The binder covers a patch of strands and neighbouring loops on protease inhibitor Inh from Wenxinia saemankumensis, a surface where nonpolar side chains lie beside acidic and other polar ones. All structures and outcomes here are computational predictions, not experimental measurements.

Target sequence: MIVPPEPVELEAGLPFMGSWDCDGMARMTFRPDGYDQGGVVLTYAQLEEIVPGRMWGIVMTDGYVVTVEADGSDWLTWHSPQSGDTFRCRRIEEG

The starting binder is a nanobody, numbered sequentially along its chain: QVQLVESGGGLVQPGRSLRLSCAASGYTLGSHWTAWYRQAPGKQRELVASIFTTGSTLYADSVKGRFTISRDNGKNTVYLQMNSLKPEDTAVYYCNVGFGRYWGQGTQVTVSS

A model of the two together, with the target as the first chain:
């Protein structure tokens, strides 16, 4: 029987929060209430720490999965388990 | 050190069932999100089913109502029950943990008359 996940809100202070320029991909924004990839907005279903303080797995309510690794405050590595793609992203000033 | 071993694949006729298993060592499945993916020749890998730490599940639209993911924490094993198999389900099936970090070797499922 299918029991779909409920949306969750993430902590605003997580290192991957904010907007990122991932050369070769659309702009990405992680907000506490959702993930925006090039204008497509998804809500979160689950967050797991893979490497404490550095790497996380994020599953969206529609099943989309992203792995992110923070490298200081200015860099993020973005990975899709489905496509196998990996991008190195630079933080963008949102304001 | 993390090992995932898939089993249960095979050649079956359309309409039949198979049950896949993924036994994990070096990684505790019950405290983490776990997924089954599949890849057919010439196609991109796709999510088939996933199970969350809460016990919630998600399925690809193409398998909803036919496939069921489940987990036995005592055996550190995740399962995929595949009913009403169709030729388009033909693929290598992989279990994945660690959000793409660890994959099993895959088990072939072939649905053909």
């Amino acid at each position: 029987m299918i029991v779909p996940p409920e949306p969750v809100e993430l902590e605003a202070g997580l290192p991957f929060m904010g907007s990122w320029d991932c050369d070769g991909m659309a702009r990405m924004t992680f907000r506490p209430d959702g993930y925006d990839q090039g204008g497509v907005v998804l809500t979160y279903a689950q967050l797991e720490e893979i490497v404490p303080g550095r790497m996380w797995g994020i599953v969206m309510t529609d099943g989309y999965v992203v792995t992110v690794e923070a490298d200081g405050s200015d860099w993020l590595t973005w990975h899709s388990p489905q496509s196998g793609d990996t991008f190195r992203c630079r933080r963008i000033e949102e304001g | 050190q993390v090992q995932l071993v898939e089993s249960g694949g095979g050649l079956v006729q359309p309409g039949r069932s198979l049950r896949l298993s993924c036994a994990a060592s070096g990684y505790t499945l019950g405290s983490h999100w776990t997924a089954w993916y599949r890849q057919a020749p010439g196609k991109q890998r796709e999510l088939v089913a996933s199970i969350f730490t809460t016990g919630s599940t998600l399925y690809a639209d193409s398998v909803k109502g036919r496939f069921t993911i489940s987990r036995d924490n005592g055996k550190n094993t995740v399962y995929l029950q595949m009913n009403s198999l169709k030729p388009e389900d033909t693929a290598v099936y992989y279990c994945n943990v660690g959000f793409g970090r660890y994959w099993g070797q895959g088990t072939q499922v072939t649905v053909s008359s």

Each trial makes replacements in the binder and is compared with the baseline, the best design so far.

## Trial 1: F99M

What does F99M do in CDR3, where the ring lies against the target's E48, I50, G57, V59 and V65? The design ranks better and becomes the baseline. Methionine gives up I50, keeps the rest and reaches the target's Q46 and I58. A flexible nonpolar chain probably follows these strands more closely than a rigid ring.

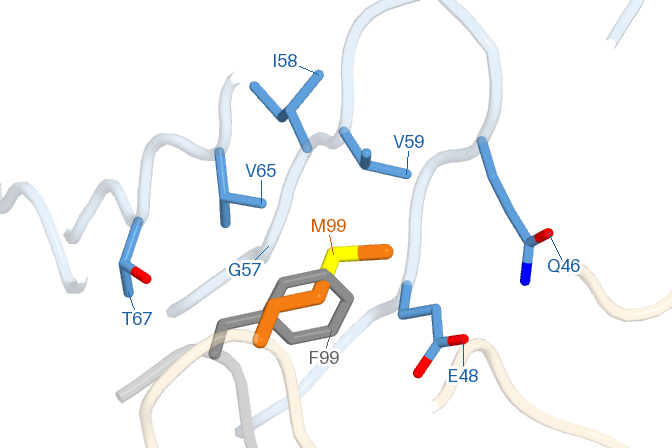
F99M is shown among target residues including Q46, I58 and V59, with the old side chain gray, the new one orange and the target blue. These views use one predicted model apiece and draw its polar contacts as dashes; the text follows the consensus of the predictions, so the two can differ.

## Trial 2: H32Y+M99W

How does H32Y+M99W fare, given that H32 in CDR1 hydrogen-bonds to the target's E48 and M99 lies across the strands? It is far less likely to bind, by the model, which cannot place it reliably. Tryptophan may be too bulky, or tyrosine may disturb the bond to E48.

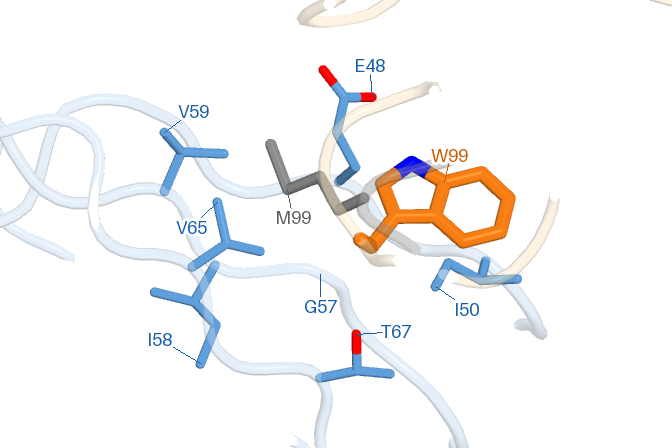
M99W is shown with the target's E48, G57, V59 and V65.

## Trial 3: L58V

Does L58V matter in CDR2, where leucine touches the target's P5 and D62? The ranking is about the same, and the baseline stays. Valine keeps both neighbours and adds the target's G63, so the shorter chain seems sufficient.

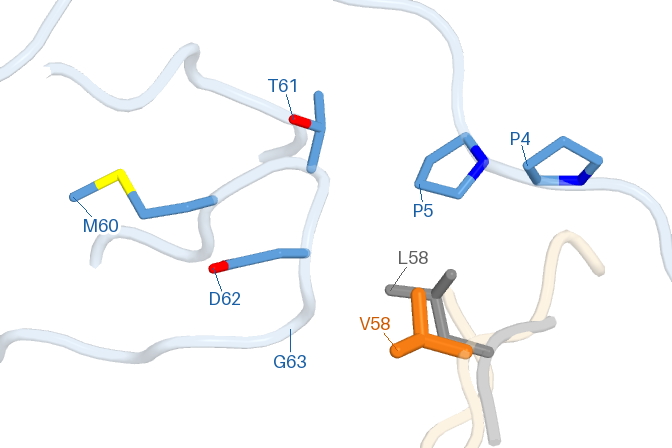
L58V is shown with the target's P5, D62 and G63.

## Trial 4: F52Y+L58V

What about F52Y+L58V, which also changes the CDR2 ring resting on the target's P5, A45, Q46 and V59? The design ranks level with the baseline and is set aside. Y52 loses Q46 but hydrogen-bonds to the target backbone at M60 and G63. Such bonds may only repay the cost of taking a hydroxyl out of water.

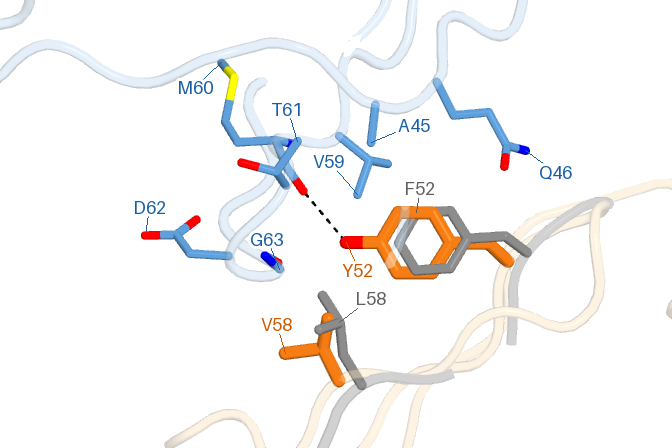
F52Y+L58V is shown with the target's V59, M60, D62 and G63.

## Trial 5: F52Y+T53R+N96S

What comes of F52Y+T53R+N96S? Beside the F52 ring, T53 hydrogen-bonds to the target's Q46, while N96 in CDR3 has no lasting target contact.

The combination is expected to enhance affinity, and all three replacements join the baseline. Y52 again bonds to the target's M60 and G63. R53 keeps a backbone bond to Q46 and adds a bond to the backbone of the target's L47, while S96 stays off the interface. Arginine's reach may help, but no replacement can be credited alone.

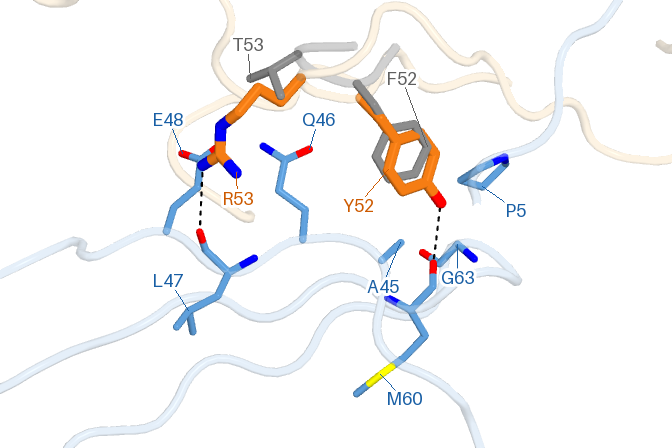
F52Y+T53R is shown with the target's Q46, L47, M60 and G63.

## Trial 6: R53T+M99S

How does R53T+M99S compare, exchanging the arginine at the target's Q46 and L47 and the methionine over its strands? It ranks far worse. T53 loses the bond to L47, and S99 hydrogen-bonds to the target's E48 but no longer covers V59 or V65. Since threonine served in earlier baselines, the lost nonpolar cover is the likelier cause.

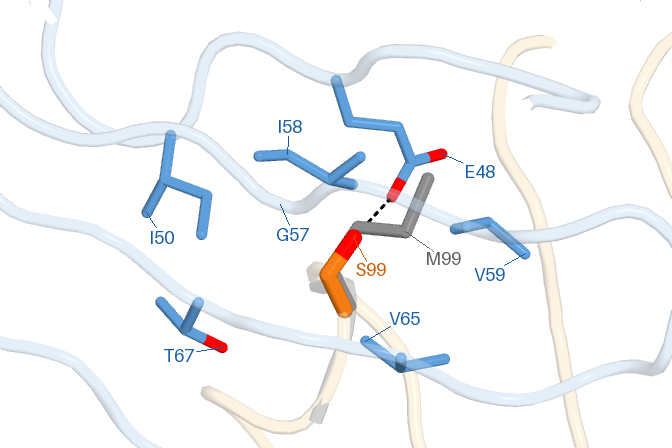
M99S is shown with the target's E48, G57, V59 and V65.

## Trial 7: M99Q

Can M99Q stand in for methionine against the target's Q46, E48, G57, V59 and V65? By the model, binding becomes much less likely, and no dependable complex emerges. Glutamine is similar in length, which suggests that its polar amide is a poor match for the valines.

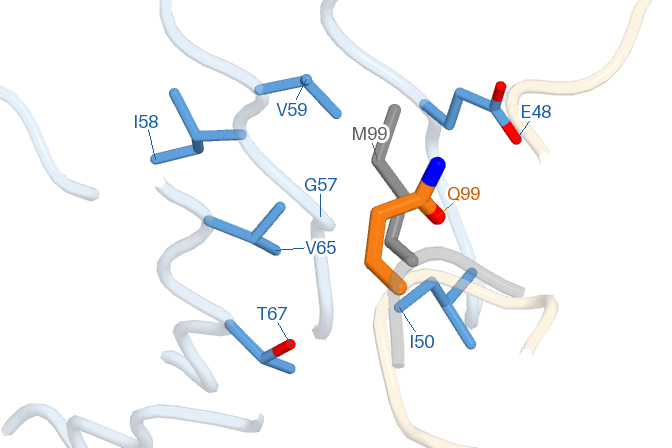
M99Q is shown with the target's E48, V59 and V65.

## Trial 8: M99G

What happens with M99G, which removes the side chain from that same patch? A large drop in affinity is expected. G99 offers only a backbone hydrogen bond to the target's T67. The patch is left bare, and glycine may also loosen CDR3.

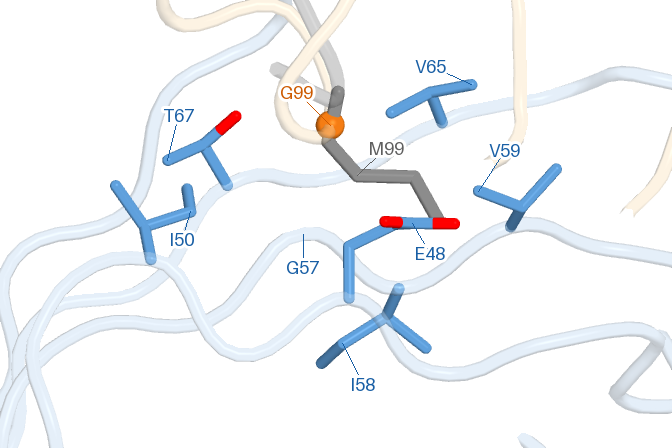
M99G is shown with the target's V59, V65 and T67.

## Trial 9: S56A+G100M

What follows from S56A+G100M? S56 in CDR2 hydrogen-bonds to the target backbone at V3 and P4 and touches P4 and P5, while G100 in CDR3 just grazes the target's P81.

The pair ranks better and is carried forward. A56 gives up the hydrogen bonds but stays against P5, and M100 settles onto the target's V65, P81 and Q82. The added nonpolar contact is a plausible reason, though neither replacement is tested alone.

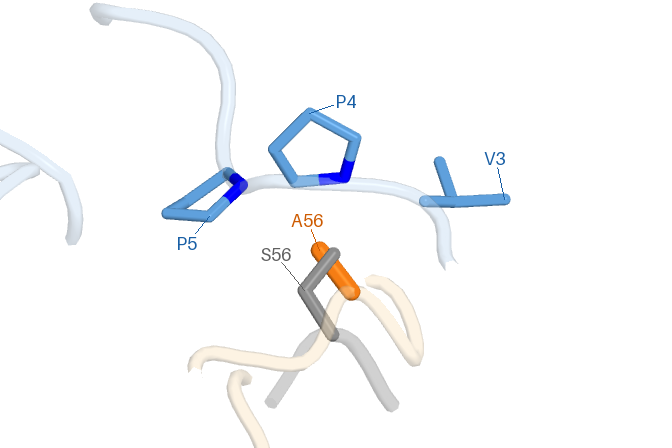
S56A is shown with the target's V3, P4 and P5.

## Trial 10: Y27I+Y52N+Y59D

Where does Y27I+Y52N+Y59D lead? Y27 in CDR1 brushes the target's E48, Y52 covers its P5, A45 and V59 and bonds to M60, and Y59 in CDR2 leans on its I2.

The design ranks far worse, with no trustworthy placement. Polar side chains probably suit the nonpolar partners of 52 and 59 poorly, but the three effects cannot be separated.

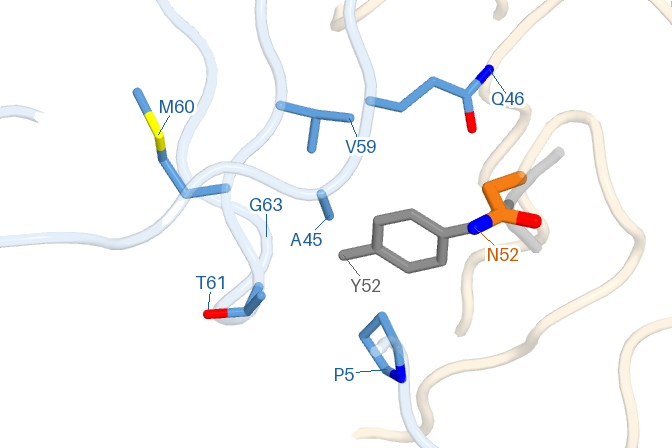
Y52N is overlaid on the baseline's pose, with the target's P5, A45, V59 and M60.

## Trial 11: W33Y+Y59I+M99H

What is the effect of W33Y+Y59I+M99H, when W33 in CDR1 shares the target's V59 and V65 with M99, and Y59 meets its I2? The model finds this variant much less likely to bind. Y33 keeps the valines and bonds to the target backbone at G63, but I59 hardly reaches I2 and H99 leaves both valines. That retreat resembles the one with serine at 99, though any of the replacements may contribute.

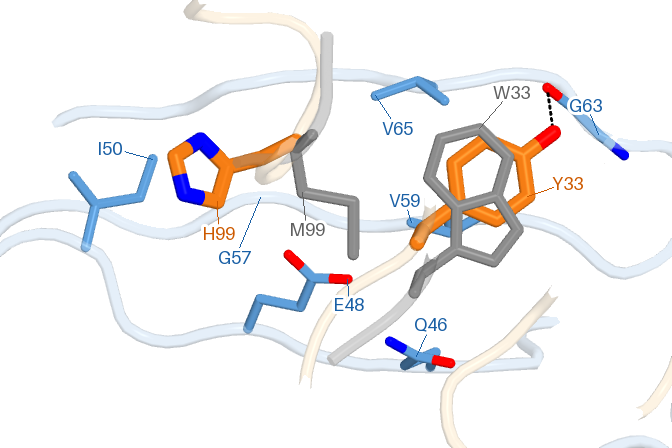
W33Y and M99H are shown with the target's E48, V59, G63 and V65.

## Trial 12: M100L

How does M100L fare where methionine touches the target's V65, P81 and Q82? It is expected to enhance affinity and becomes the baseline. Leucine keeps V65 and P81 but leaves Q82, which now hydrogen-bonds to the binder's framework Y37. A compact, branched chain may fit the nonpolar pair while leaving room for that bond.

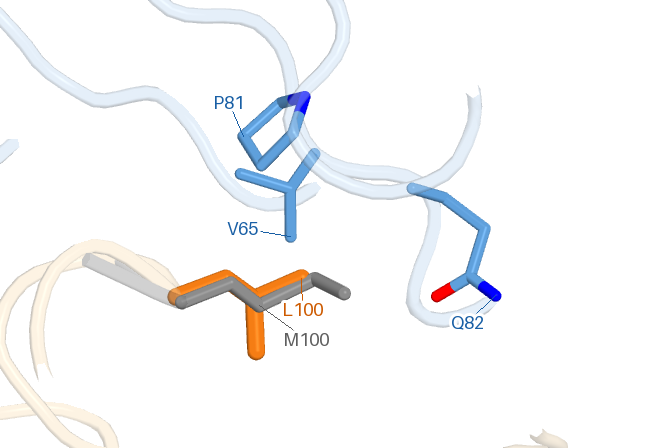
M100L is shown with the target's V65, P81 and Q82.

## Trial 13: Y27L+Y52R+R101A

What does Y27L+Y52R+R101A do? Y27 skims the target's E48, Y52 rests on its P5, A45 and V59, and R101 in CDR3 lies along its I50.

The ranking falls steeply, and the model finds no convincing arrangement. A charge at 52 may be unwelcome on nonpolar ground, and alanine probably cannot reach I50, but neither is tested separately.

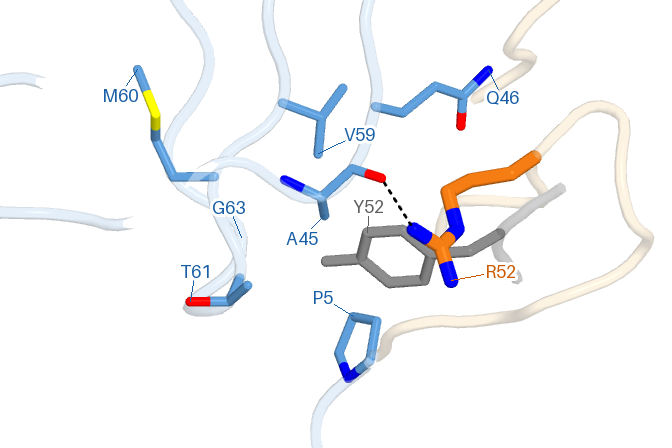
Y52R is shown with the target's P5, A45 and V59.

## Trial 14: A56V

What changes with A56V, where alanine sits against the target's P4 and P5? Affinity is predicted to fall sharply. Valine touches only P5, and the backbone hydrogen bond between the binder's T57 and the target's V3 disappears. A branched chain probably pushes the two backbones apart, where serine and alanine both fit.

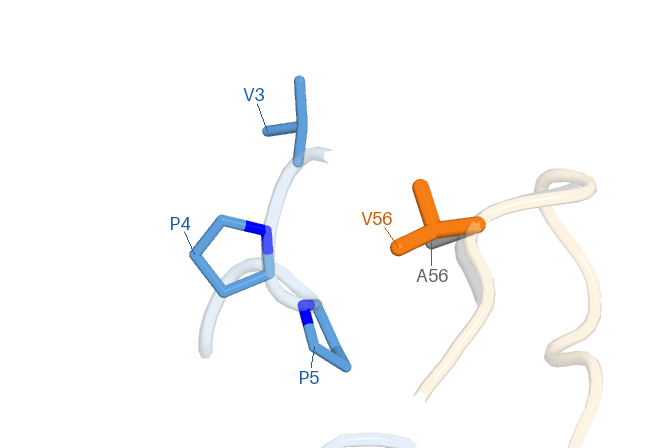
A56V is shown with the target's V3, P4 and P5.

## Trial 15: M99R

How does M99R fare at a position touching both the target's acidic E48 and its nonpolar I58, V59 and V65? It ranks far worse, and its placement is uncertain. Any attraction to E48 seems outweighed by the cost of putting a large charged group over the valines.

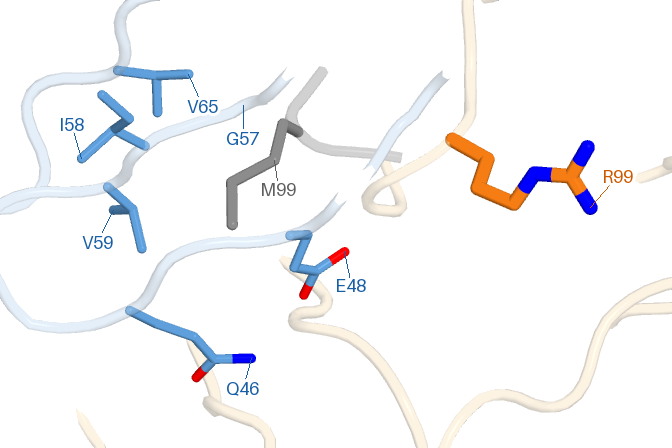
M99R is overlaid on the baseline's pose, with the target's E48, I58, V59 and V65.

## Trial 16: S31N

Does S31N matter in CDR1, where serine's backbone hydrogen-bonds to the target's Q46? Predicted affinity is essentially unchanged, so serine stays. N31 makes the same bond, presumably because it does not depend on the side chain.

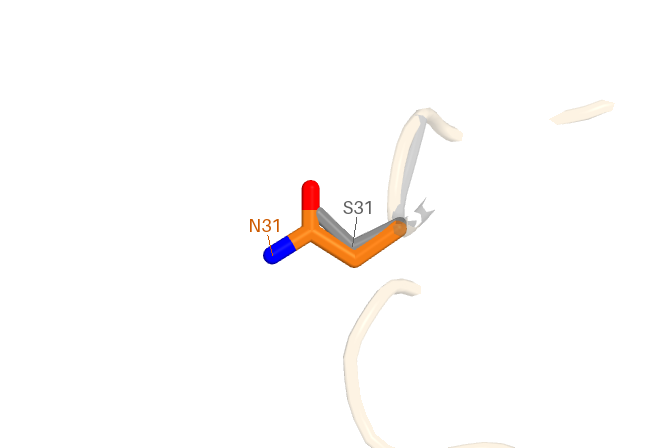
S31N is shown, with no target residue near enough to be drawn.

## Trial 17: W33L+R101K

What results from W33L+R101K? W33 covers the target's V59 and V65 and bonds through its backbone to E48, while R101 contacts the target's I50.

Binding is far less likely, by the model, and no reliable complex forms. Leucine may be too small to replace the broad ring, although lysine could share the blame.

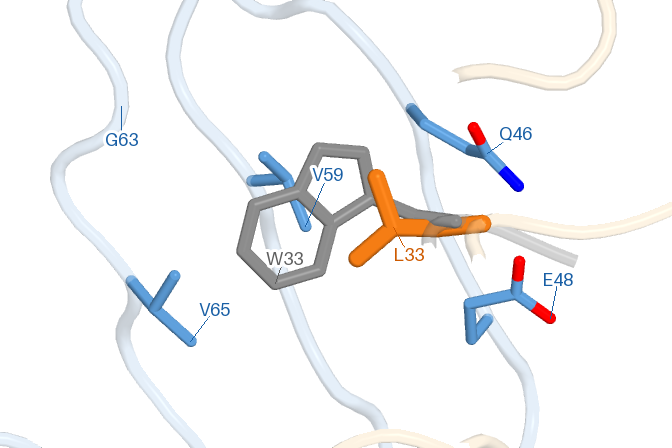
W33L is shown with the target's E48, V59 and V65.

## Trial 18: Y27R

What does Y27R do where tyrosine only lightly meets the target's E48? The design ranks far worse. R27 makes no steady contact with the target, M99 slips off the target's Q46 and I58, and L100 leaves its V65. The contacts at 27 do not explain so large a loss; tyrosine may support the binder's own loops.

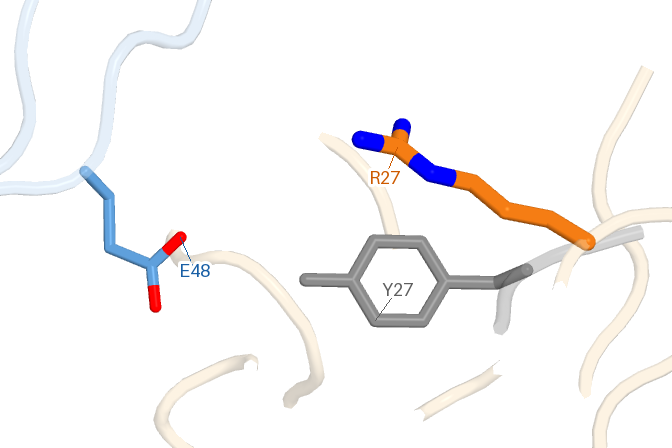
Y27R is shown with the target's E48.

## The resulting design

The best design comes from trial 12 and carries F52Y+T53R+S56A+N96S+F99M+G100L. It ranks far better than the start, and its interface is predicted with confidence.

Final sequence: QVQLVESGGGLVQPGRSLRLSCAASGYTLGSHWTAWYRQAPGKQRELVASIYRTGATLYADSVKGRFTISRDNGKNTVYLQMNSLKPEDTAVYYCSVGMLRYWGQGTQVTVSS

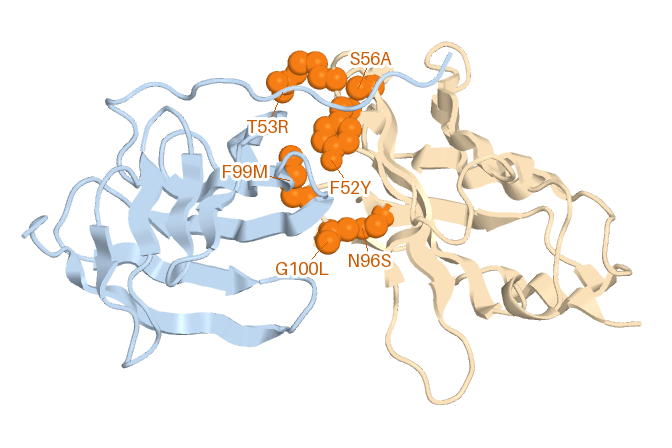
The final complex is shown with the target pale blue, the binder pale orange and the side chains that differ from the start as orange spheres.

## What the target wants

The predictions favor nonpolar cover for the target's V59 and V65, supplied by the binder's M99, W33 and Y52. Methionine does best among the residues tried at 99, and leucine at 100 extends the cover to the target's P81. Around this core, the binder's H32 hydrogen-bonds to the target's E48, R53 to its Q46 and L47, and Y37 to its Q82.

Binder position 56 is best kept small, so that T57 can pair with the target's V3 backbone. Positions 31 and 58 tolerate the modest replacements tried.

The predictions argue against polar, charged or absent side chains at 99, valine at 56 and arginine in place of Y27. Designs that replace H32, W33, Y59 or R101, or lose the ring at 52, also rank far worse, but always with other replacements present, so the case for keeping each is less certain.